User: The target is a type II toxin-antitoxin system RelE/ParE family toxin from Anaerolineae bacterium.
Target sequence: MAGYKVVLSKRASKGLARLSPAARRTAEQVIETYLTTTPLTPIPGKTKRLRGKLAYLMQYDLSYGDRLWYWVDQAEHKVYIEYIGPHP
Starting nanobody, numbered straight along its chain: QVQLAESGGGLVQAGGSLRLSCAASGRTSSIRIMGWFRQAPGKERDFVAGIFVSDGETYYADSVKGRFTITRDNYKNTLYLQMDSLKPEDTAVYYCKGLLPRPYDPTGRNVWGQGTLVTVSS

Backbone model:
Amino acid sequence: MAGYKVVLSKRASKGLARLSPAARRTAEQVIETYLTTTPLTPIPGKTKRLRGKLAYLMQYDLSYGDRLWYWVDQAEHKVYIEYIGPHP
Amino acid sequence: QVQLAESGGGLVQAGGSLRLSCAASGRTSSIRIMGWFRQAPGKERDFVAGIFVSDGETYYADSVKGRFTITRDNYKNTLYLQMDSLKPEDTAVYYCKGLLPRPYDPTGRNVWGQGTLVTVSS
């Protein structure tokens, strides 16, 4: 199935590089599987919408303390990642 | 409301250059991605280039990488596309797009300009 292309902001790219090796592997797997295939399908206990001024973002909980913030352009099949890392 | 207006299209010989502009007006603070798309006669609209408003990171379609450069002037709310080494296959109507994510709607909302025609003659 043709999926989504994932595009990282500069902040997200730097955040990914700063993760521990284990956490980075987890983030890369989420990018390569969930975000490229079904990014609009909520996962209970893993994904949630942020609040306030950030309510356009979804959060994926990567591991204890780390998260990934993203949003989706469904028309163009793109996922934009704005942040990866610990709670800011 | 957000309005986008493209300009700078025209007729140019292969190998030449053009710079497109896209002026954004209205409630522009909600735009998170800006980009350029193009549509050749009889074909579907294709992605060309995009830029993150948050930190300026850019990304390109493979077909234009190295030849086109997207930039944005934050103070003028204007998006640019510098097109170098133009080829006849670059002939298309070029569209500016703003992507406005919505709270509680992860798909967001697209705003499009009306387009500017670029014709590249051989």
Every structure and binding effect we discuss here is a computed prediction, not a measurement. The first swap is Asp55Gly, in CDR2. Asp55 packs on the target's Ser9 and Lys10, and its side chain hydrogen-bonds to the backbone of target Lys10 and Arg11. Is this a worse binder after Asp55Gly than the baseline is?

Advisor: Yes, it is predicted to bind far worse, so the starting design remains the baseline. Gly55 keeps only a hydrogen bond from its own backbone to target Lys10. The likely reason is that glycine has no side chain, so the negative charge beside two basic target residues disappears.

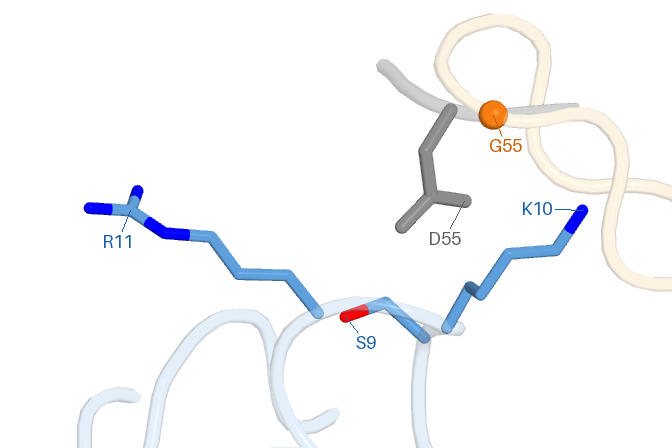
Close-up of Asp55Gly beside target Ser9, Lys10 and Arg11, with the old side chain gray, the new one orange and the target blue. Dashes in these pictures mark polar contacts in a single prediction; the text goes by what most predictions agree on, which may be fewer bonds.

User: The next step pairs Arg32Phe in CDR1 with Pro106Glu in CDR3. Arg32 hydrogen-bonds to target Tyr56 and packs on Tyr56 and Trp71. Pro106 packs on target Leu40 and pairs backbone to backbone with Val72. Does the double variant bind the target less or more avidly than the baseline?

Advisor: Far less avidly, by prediction, and the baseline stays put. The model finds no pose it trusts, so there are no new contacts to read. Glu106 would bring a charge to a spot where proline meets greasy Leu40, which may contribute, but the two swaps can't be separated.

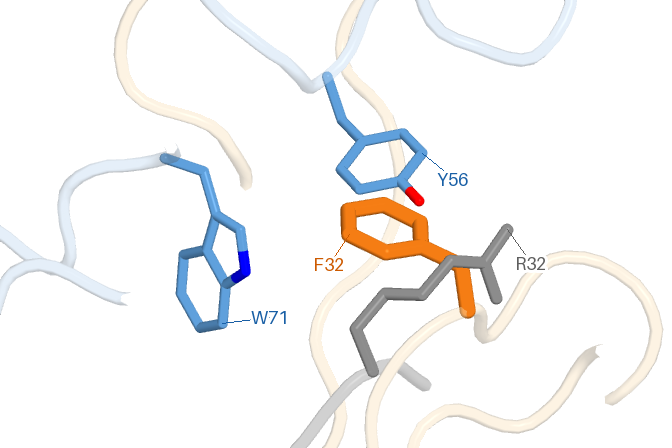
Close-up of Arg32Phe near target Tyr56 and Trp71.

User: Now four swaps together: Arg32Trp in CDR1, Phe52Leu in CDR2, and Leu99Ser and Asn110Arg in CDR3. Arg32 touches target Tyr56 and Trp71; Phe52 packs on Val7, Leu8, Ser9, Tyr80 and Glu82; Leu99 packs on Trp71, Asp73 and Tyr80; Asn110 only grazes Asp73 and Ala75. Would ordering this set give me a better binder than I have now?

Advisor: No, a much worse binder is predicted, and the set is dropped. Again the predicted complex is too uncertain to yield contacts. One plausible factor is Ser99, small and polar where leucine fills space against two target aromatics, but no single swap can be blamed.

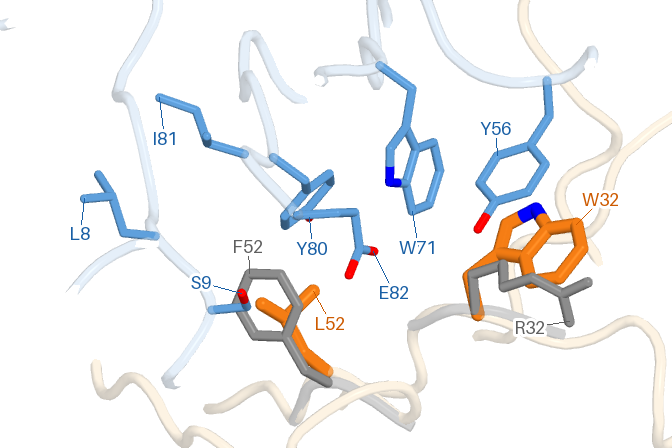
Close-up of Phe52Leu and Arg32Trp, laid onto the earlier design's pose, with target residues including Ser9, Tyr56, Trp71 and Tyr80.

User: Next is Tyr104Trp alone, in CDR3. Tyr104 packs on target Arg49. Is it something I'd regret ordering, binding-wise?

Advisor: No, it is predicted to improve binding, and Trp104 joins the baseline. Trp104's backbone now hydrogen-bonds to target Arg49, and binder Asn110 gains a hydrogen bond to Asp73. Yet Ile33 loses its packing on Trp71, Phe47 on Lys78, and Ser54 its hydrogen bond to Glu82. With contacts both won and lost, they don't explain the gain.

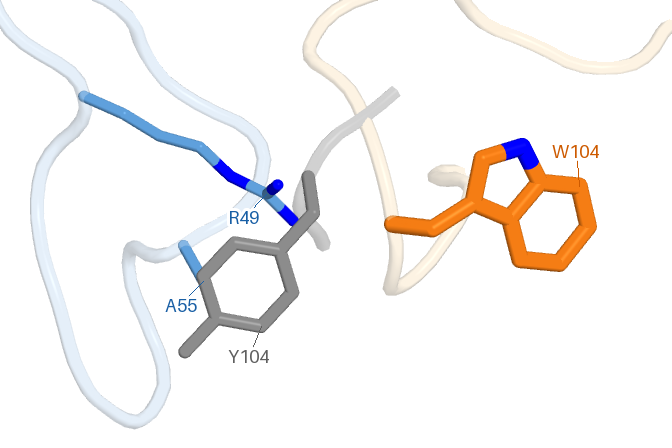
Close-up of Tyr104Trp near target Arg49 and Ala55.

User: On that baseline, take Pro101Ala with Asn110Ser, both in CDR3. Pro101 packs on target Tyr56 and Trp71, and Asn110 hydrogen-bonds to Asp73. Could you check whether the pair gives the target a stronger partner than the baseline?

Advisor: No, a much weaker one is predicted, so neither swap is kept. The model can't settle on a binding pose. Alanine offers less surface to the two target aromatics than proline does, a possible cause, though Asn110Ser changes at the same time.

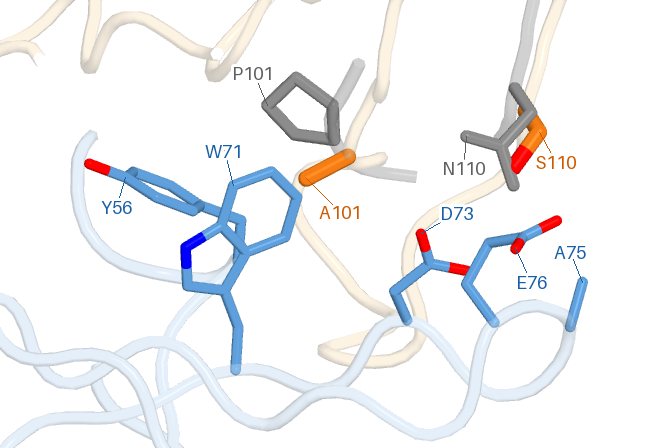
Close-up of Pro101Ala and Asn110Ser with target residues including Tyr56, Trp71 and Asp73.

User: This step combines Tyr59Trp in CDR2 with Leu99Phe in CDR3. Tyr59 packs on target Val7 and Tyr80 and hydrogen-bonds to Tyr80. Leu99 packs on Trp71, Asp73 and Tyr80. Is the combination deleterious to binding of the target?

Advisor: No; it is predicted to be advantageous, and both swaps enter the baseline. Trp59 still packs on target Val7 and Tyr80 but gives up the hydrogen bond. Phe99 keeps leucine's contacts and adds Val72. Elsewhere, binder Arg32 and Ser54 regain hydrogen bonds to Tyr56 and Glu82, while Trp104's backbone bond to Arg49 goes. Larger aromatic surfaces probably suit this patch, but the credit can't be divided.

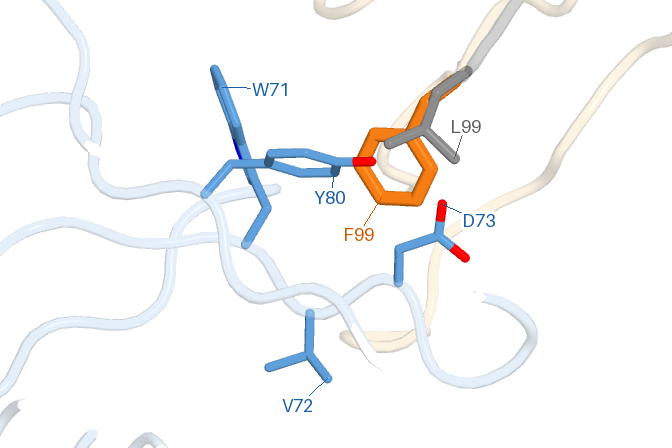
Close-up of Leu99Phe among target Trp71, Val72, Asp73 and Tyr80.

User: Pro101Ala returns, this time by itself. Pro101 still packs on target Tyr56 and Trp71. Is this a worse binder after the swap than the baseline is?

Advisor: Yes, it is predicted to bind far worse, and Pro101 stays. No dependable pose emerges. Here the swap stands alone, so the loss belongs to it. Alanine's smaller hydrophobic surface against the two aromatics is the likely reason.

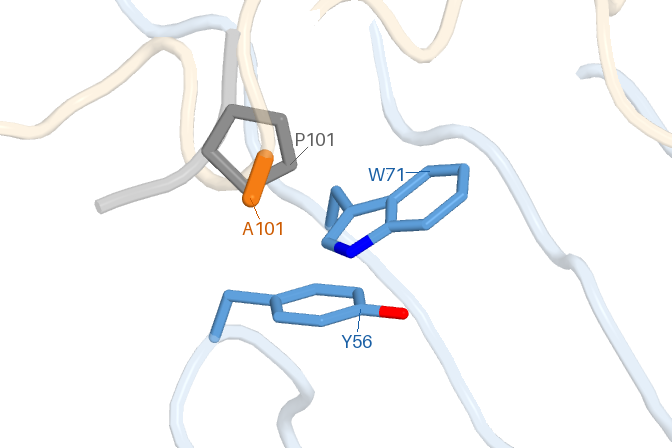
Close-up of Pro101Ala, laid onto the earlier design's pose, with target Tyr56 and Trp71.

User: Four swaps again: Asp55Ile in CDR2, and Arg102Glu, Pro103Val and Asn110Arg in CDR3. Asp55 hydrogen-bonds to target Ser9 and to the backbone of Lys10 and Arg11. Arg102 and Pro103 each make a backbone hydrogen bond to Arg49, Pro103 also packs on Ala55, and Asn110 hydrogen-bonds to Asp73. Does this variant bind less or more avidly than the baseline?

Advisor: Far less avidly, by prediction, and the baseline is unchanged. The modelled interface is too unsure to describe. Isoleucine can't supply aspartate's charge beside target Lys10 and Arg11, which probably matters, though three other swaps share the result.

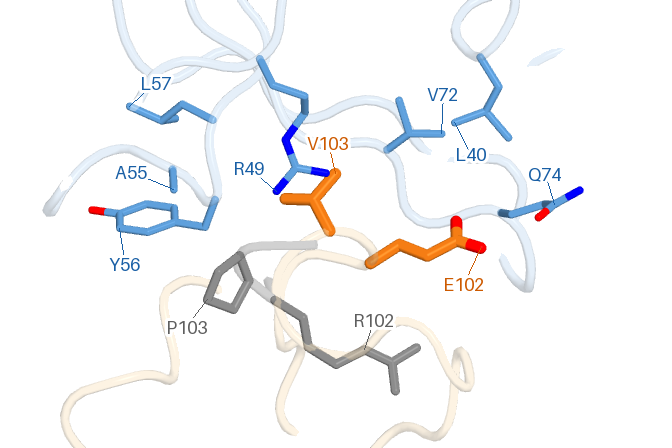
Close-up of Pro103Val and Arg102Glu, laid onto the earlier design's pose, with target residues including Arg49, Ala55 and Tyr56.

User: Next come Ile33Val in CDR1 and Trp59Tyr in CDR2, the latter restoring the starting residue. Ile33 packs on target Trp71 and Tyr80, and Trp59 on Val7 and Tyr80. Would ordering the pair give me a better binder than I have now?

Advisor: No, a much worse binder is predicted, so Ile33 and Trp59 both stay. Once more there is no trustworthy pose. Both new side chains are smaller than the ones they replace, which may leave the target's aromatic surface less well covered. Which swap costs more is unknown.

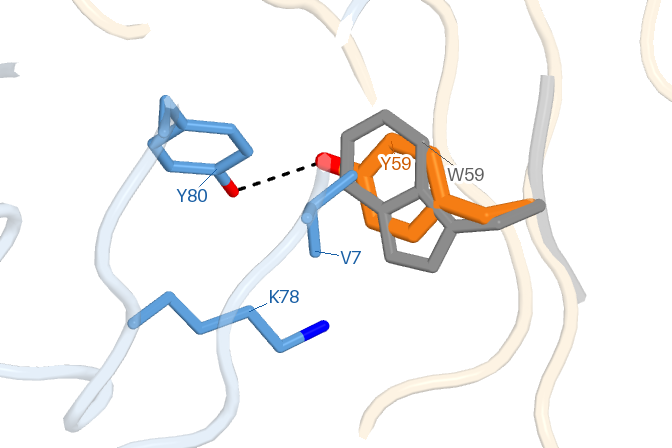
Close-up of Trp59Tyr beside target Val7, Lys78 and Tyr80.

User: Now Ser54Ala and Glu57Gly in CDR2, with Pro103Phe and Pro106Leu in CDR3. Ser54 hydrogen-bonds to target Glu82, and Glu57 packs on Ser9 and Lys10. Pro103 packs on Ala55 and bonds to Arg49 through its backbone. Pro106 packs on Leu40, Arg49 and Met58 and pairs with Val72's backbone. Is this set something I'd regret ordering, binding-wise?

Advisor: Probably; binding is predicted to get much worse, and the set is rejected. Ala54 makes no lasting target contact, and Gly57 just brushes Lys10. Phe103 keeps its backbone bond but loses Ala55, while Leu106 loses only Arg49. The stripped polar and charged groups in CDR2 may be the main cost, but the set can't be untangled.

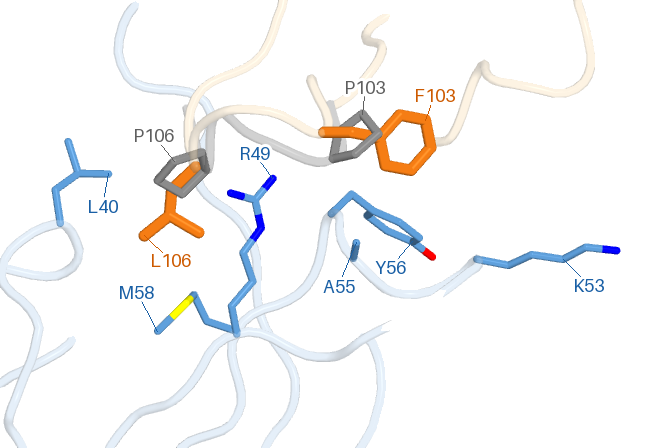
Close-up of Pro106Leu and Pro103Phe with target residues including Leu40, Arg49, Ala55 and Met58.

User: Another foursome: Ile33Val in CDR1, Asp55Asn in CDR2, and Phe99Ser and Pro101Ser in CDR3. Ile33 packs on target Trp71 and Tyr80, Asp55 holds Ser9, Lys10 and Arg11, Phe99 packs on Trp71, Val72, Asp73 and Tyr80, and Pro101 on Tyr56 and Trp71. Does this give the target a stronger partner than the baseline?

Advisor: No, a much weaker one is predicted, and nothing carries over. The model has no firm idea of how this variant sits. Two small, polar serines replacing hydrophobic residues against target aromatics are a likely part of the trouble, alongside the other two swaps.

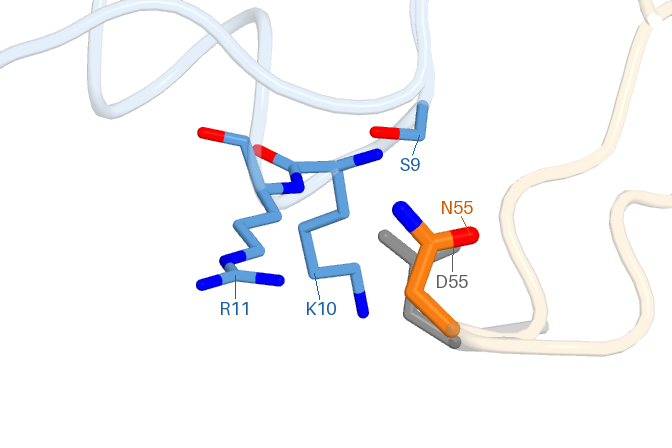
Close-up of Asp55Asn, laid onto the earlier design's pose, with target Ser9, Lys10 and Arg11.

User: Trp104Tyr, alone, puts the starting residue back in CDR3. In the current baseline Trp104 makes only slight contact with target Arg49. Is the swap deleterious to binding of the target?

Advisor: Yes, strongly deleterious by prediction, so Trp104 stays. Tyr104 actually touches more: it packs on target Arg49 and Ala55 and pairs with Ala55's backbone. Asp55 loses its packing on Ser9, and Pro103 its backbone bond to Arg49. The contacts don't account for so large a drop.

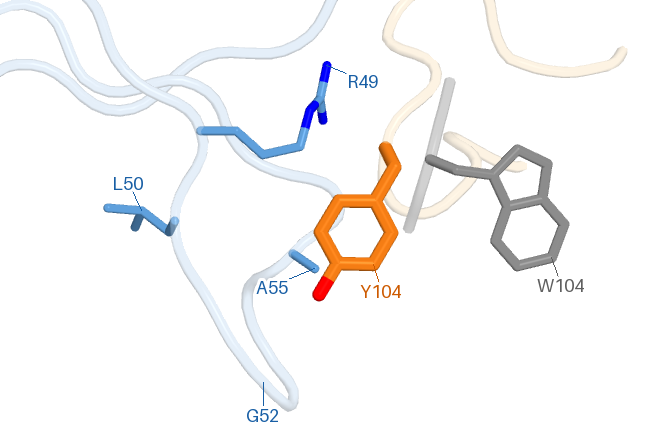
Close-up of Trp104Tyr with target residues including Arg49 and Ala55.

User: Trp104Tyr comes back in company, with Phe99Leu, Asp105Ser and Asn110Ser, all in CDR3. Phe99 packs on target Trp71, Val72, Asp73 and Tyr80. Trp104 and Asp105 barely meet Arg49, and Asn110 hydrogen-bonds to Asp73. Is this a worse binder than the baseline is?

Advisor: No, it is predicted to bind better, and all four swaps enter the baseline. Leu99 gives up only Val72, Tyr104's backbone bonds to target Arg49, Ser105 skims Arg49, Ala55 and Tyr56, and Ser110 loses its hydrogen bond. Gly108 regains backbone pairing with Val72, but Arg32 loses its hydrogen bond to Tyr56. The contacts give no clear reason. Since Trp104Tyr alone is predicted to hurt, its effect evidently depends on its companions.

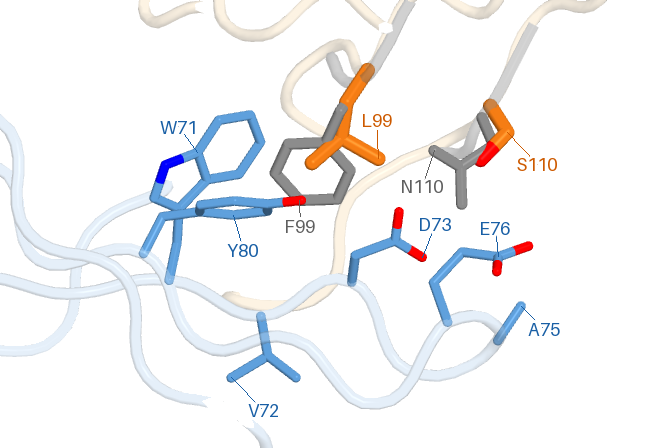
Close-up of Phe99Leu and Asn110Ser with target residues including Trp71, Val72, Asp73 and Tyr80.

User: From this baseline, try Glu57Leu in CDR2 with Lys97Asn in CDR3. Glu57 packs on target Ser9 and Lys10, and Lys97 forms a salt bridge with Asp73. Does the pair bind less or more avidly than the baseline?

Advisor: Far less avidly, by prediction, and the baseline holds. Leu57 keeps Lys10 but loses Ser9, and Asn97 has no stable target contact. Both swaps remove a charge that sits near an opposite charge on the target, the probable reason, though their shares are unknown.

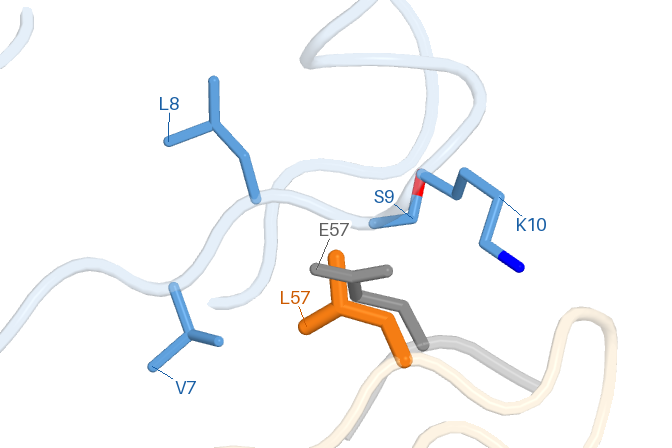
Close-up of Glu57Leu with target Val7, Leu8, Ser9 and Lys10.

User: Suppose Glu57Leu is paired with Lys97Arg instead, which preserves the positive charge facing target Asp73. Glu57 and Lys97 start from the same contacts as before. Would ordering this give me a better binder than I have now?

Advisor: No, a much worse binder is predicted, and both swaps are discarded. Arg97 keeps the salt bridge, and Leu57 still packs on target Ser9 and Lys10. That makes the missing negative charge beside Lys10 a reasonable suspect, but Lys97Arg isn't cleared.

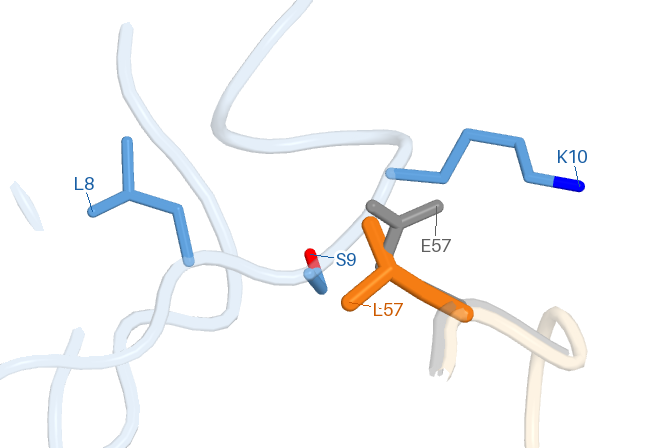
Close-up of Glu57Leu with target Leu8, Ser9 and Lys10.

User: Then Glu57Asp, alone, keeps the charge on a shorter side chain. Glu57 packs on target Ser9 and Lys10. Is it something I'd regret ordering, binding-wise?

Advisor: Probably; binding is predicted to get much worse, so Glu57 stays. Asp57 packs on target Lys10 and its side chain hydrogen-bonds to that residue's backbone, but the contact with Ser9 is gone. Charge alone seems not to be enough here; glutamate's extra length probably matters too.

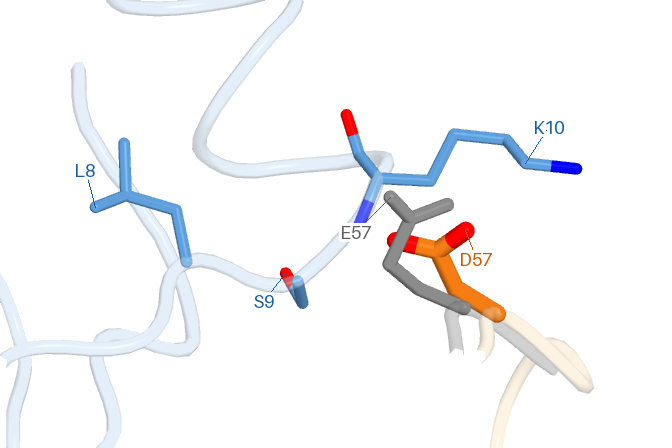
Close-up of Glu57Asp with target Leu8, Ser9 and Lys10.

User: Next, four CDR3 swaps: Leu100Arg, Tyr104His, Ser105Gly and Thr107Arg. Leu100 lightly touches target Trp71, Tyr104 bonds to Arg49 through its backbone, Ser105 skims Arg49, Ala55 and Tyr56, and Thr107 packs on Leu40. Does the set give the target a stronger partner than the baseline?

Advisor: No, a much weaker one is predicted, and the baseline stands. Arg107 gains packing and a hydrogen bond with target Gln74, but His104 loses its backbone bond, and framework Arg45 loses its salt bridge with Glu76. That lost charge pair may outweigh the gain; the individual swaps can't be judged.

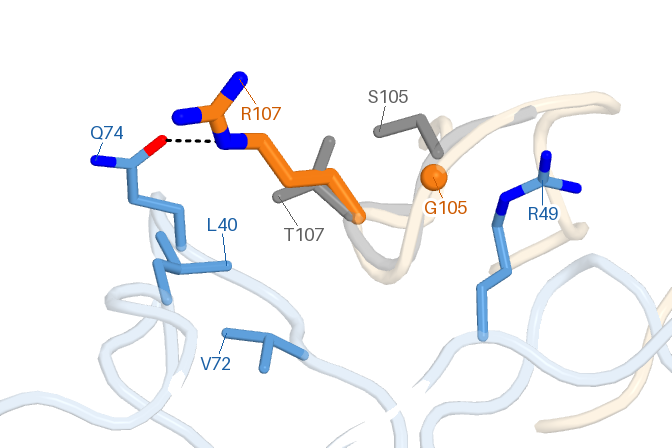
Close-up of Thr107Arg and Ser105Gly with target Leu40, Arg49, Val72 and Gln74.

User: Now Tyr104Glu with Pro106Gly, both in CDR3. Tyr104's backbone bonds to target Arg49. Pro106 packs on Leu40 and Met58 and pairs with Val72's backbone. Is this pair deleterious to binding of the target?

Advisor: Yes, deleterious by prediction, though less drastically than many earlier swaps, and the baseline is kept. Both backbone links survive, to target Arg49 and Val72. Gly106 has no side chain to cover Leu40 and Met58, a likely cost, but Tyr104Glu may contribute.

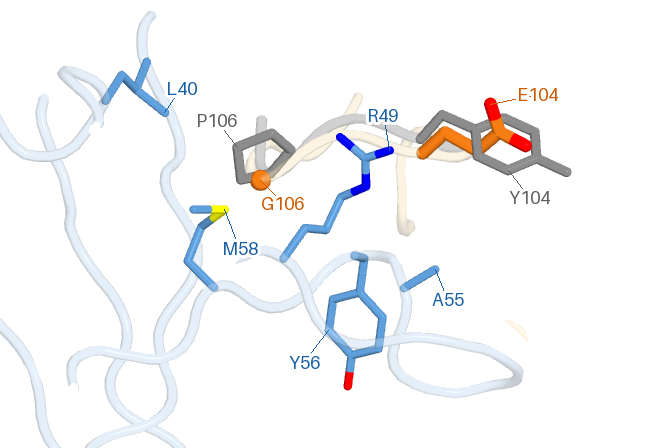
Close-up of Pro106Gly and Tyr104Glu with target residues including Leu40, Arg49 and Met58.

User: Which design is the overall best, and how does it differ from the start?

Advisor: It is the one that brought in Ser105 and Ser110, and it is predicted to bind far better than the start. Positions 99 and 104 have returned to their original Leu and Tyr, so the net changes are Tyr59Trp, Asp105Ser and Asn110Ser.
Final sequence: QVQLAESGGGLVQAGGSLRLSCAASGRTSSIRIMGWFRQAPGKERDFVAGIFVSDGETWYADSVKGRFTITRDNYKNTLYLQMDSLKPEDTAVYYCKGLLPRPYSPTGRSVWGQGTLVTVSS

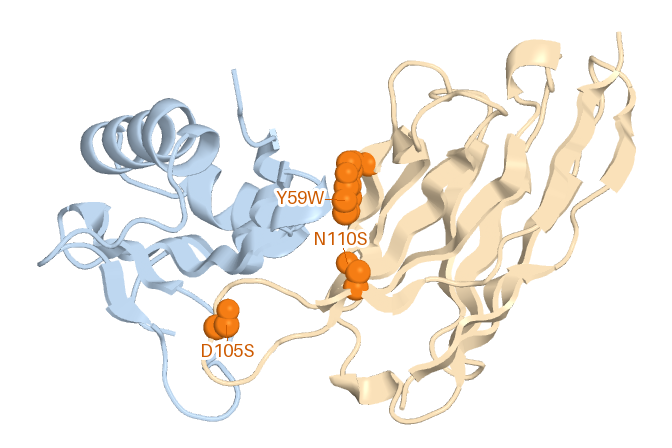
The whole final complex, with the target pale blue, the binder pale orange and the side chains that differ from the start as orange spheres.

User: So what does this target want from a binder?

Advisor: In CDR2, the predictions favor acids near target Lys10 and Arg11. Asp55 should stay, since glycine alone is predicted to be very costly. Glu57 should keep both charge and length: even aspartate does badly, and leucine or glycine appears only in losing sets. Trp59 is favored against Val7 and Tyr80, though it was never tested alone.

In CDR3, Pro101 is the clearest hydrophobic need, beside Tyr56 and Trp71. Position 99 wants a sizeable hydrophobic residue; leucine and phenylalanine both appear in strong designs, while serine appears only in failing sets. Pro106 is best left covering Leu40 and Met58. Lys97 suits Asp73, but its own tests are tangled with Glu57Leu. Position 104 depends on its neighbors, so judge it in context.

In CDR1, keeping Arg32 and Ile33 against Tyr56, Trp71 and Tyr80 is the cautious choice, because their replacements fail only in company. Overall, avoid removing the acids near Lys10, shrinking the hydrophobic contacts, or putting small polar residues against the target's aromatics.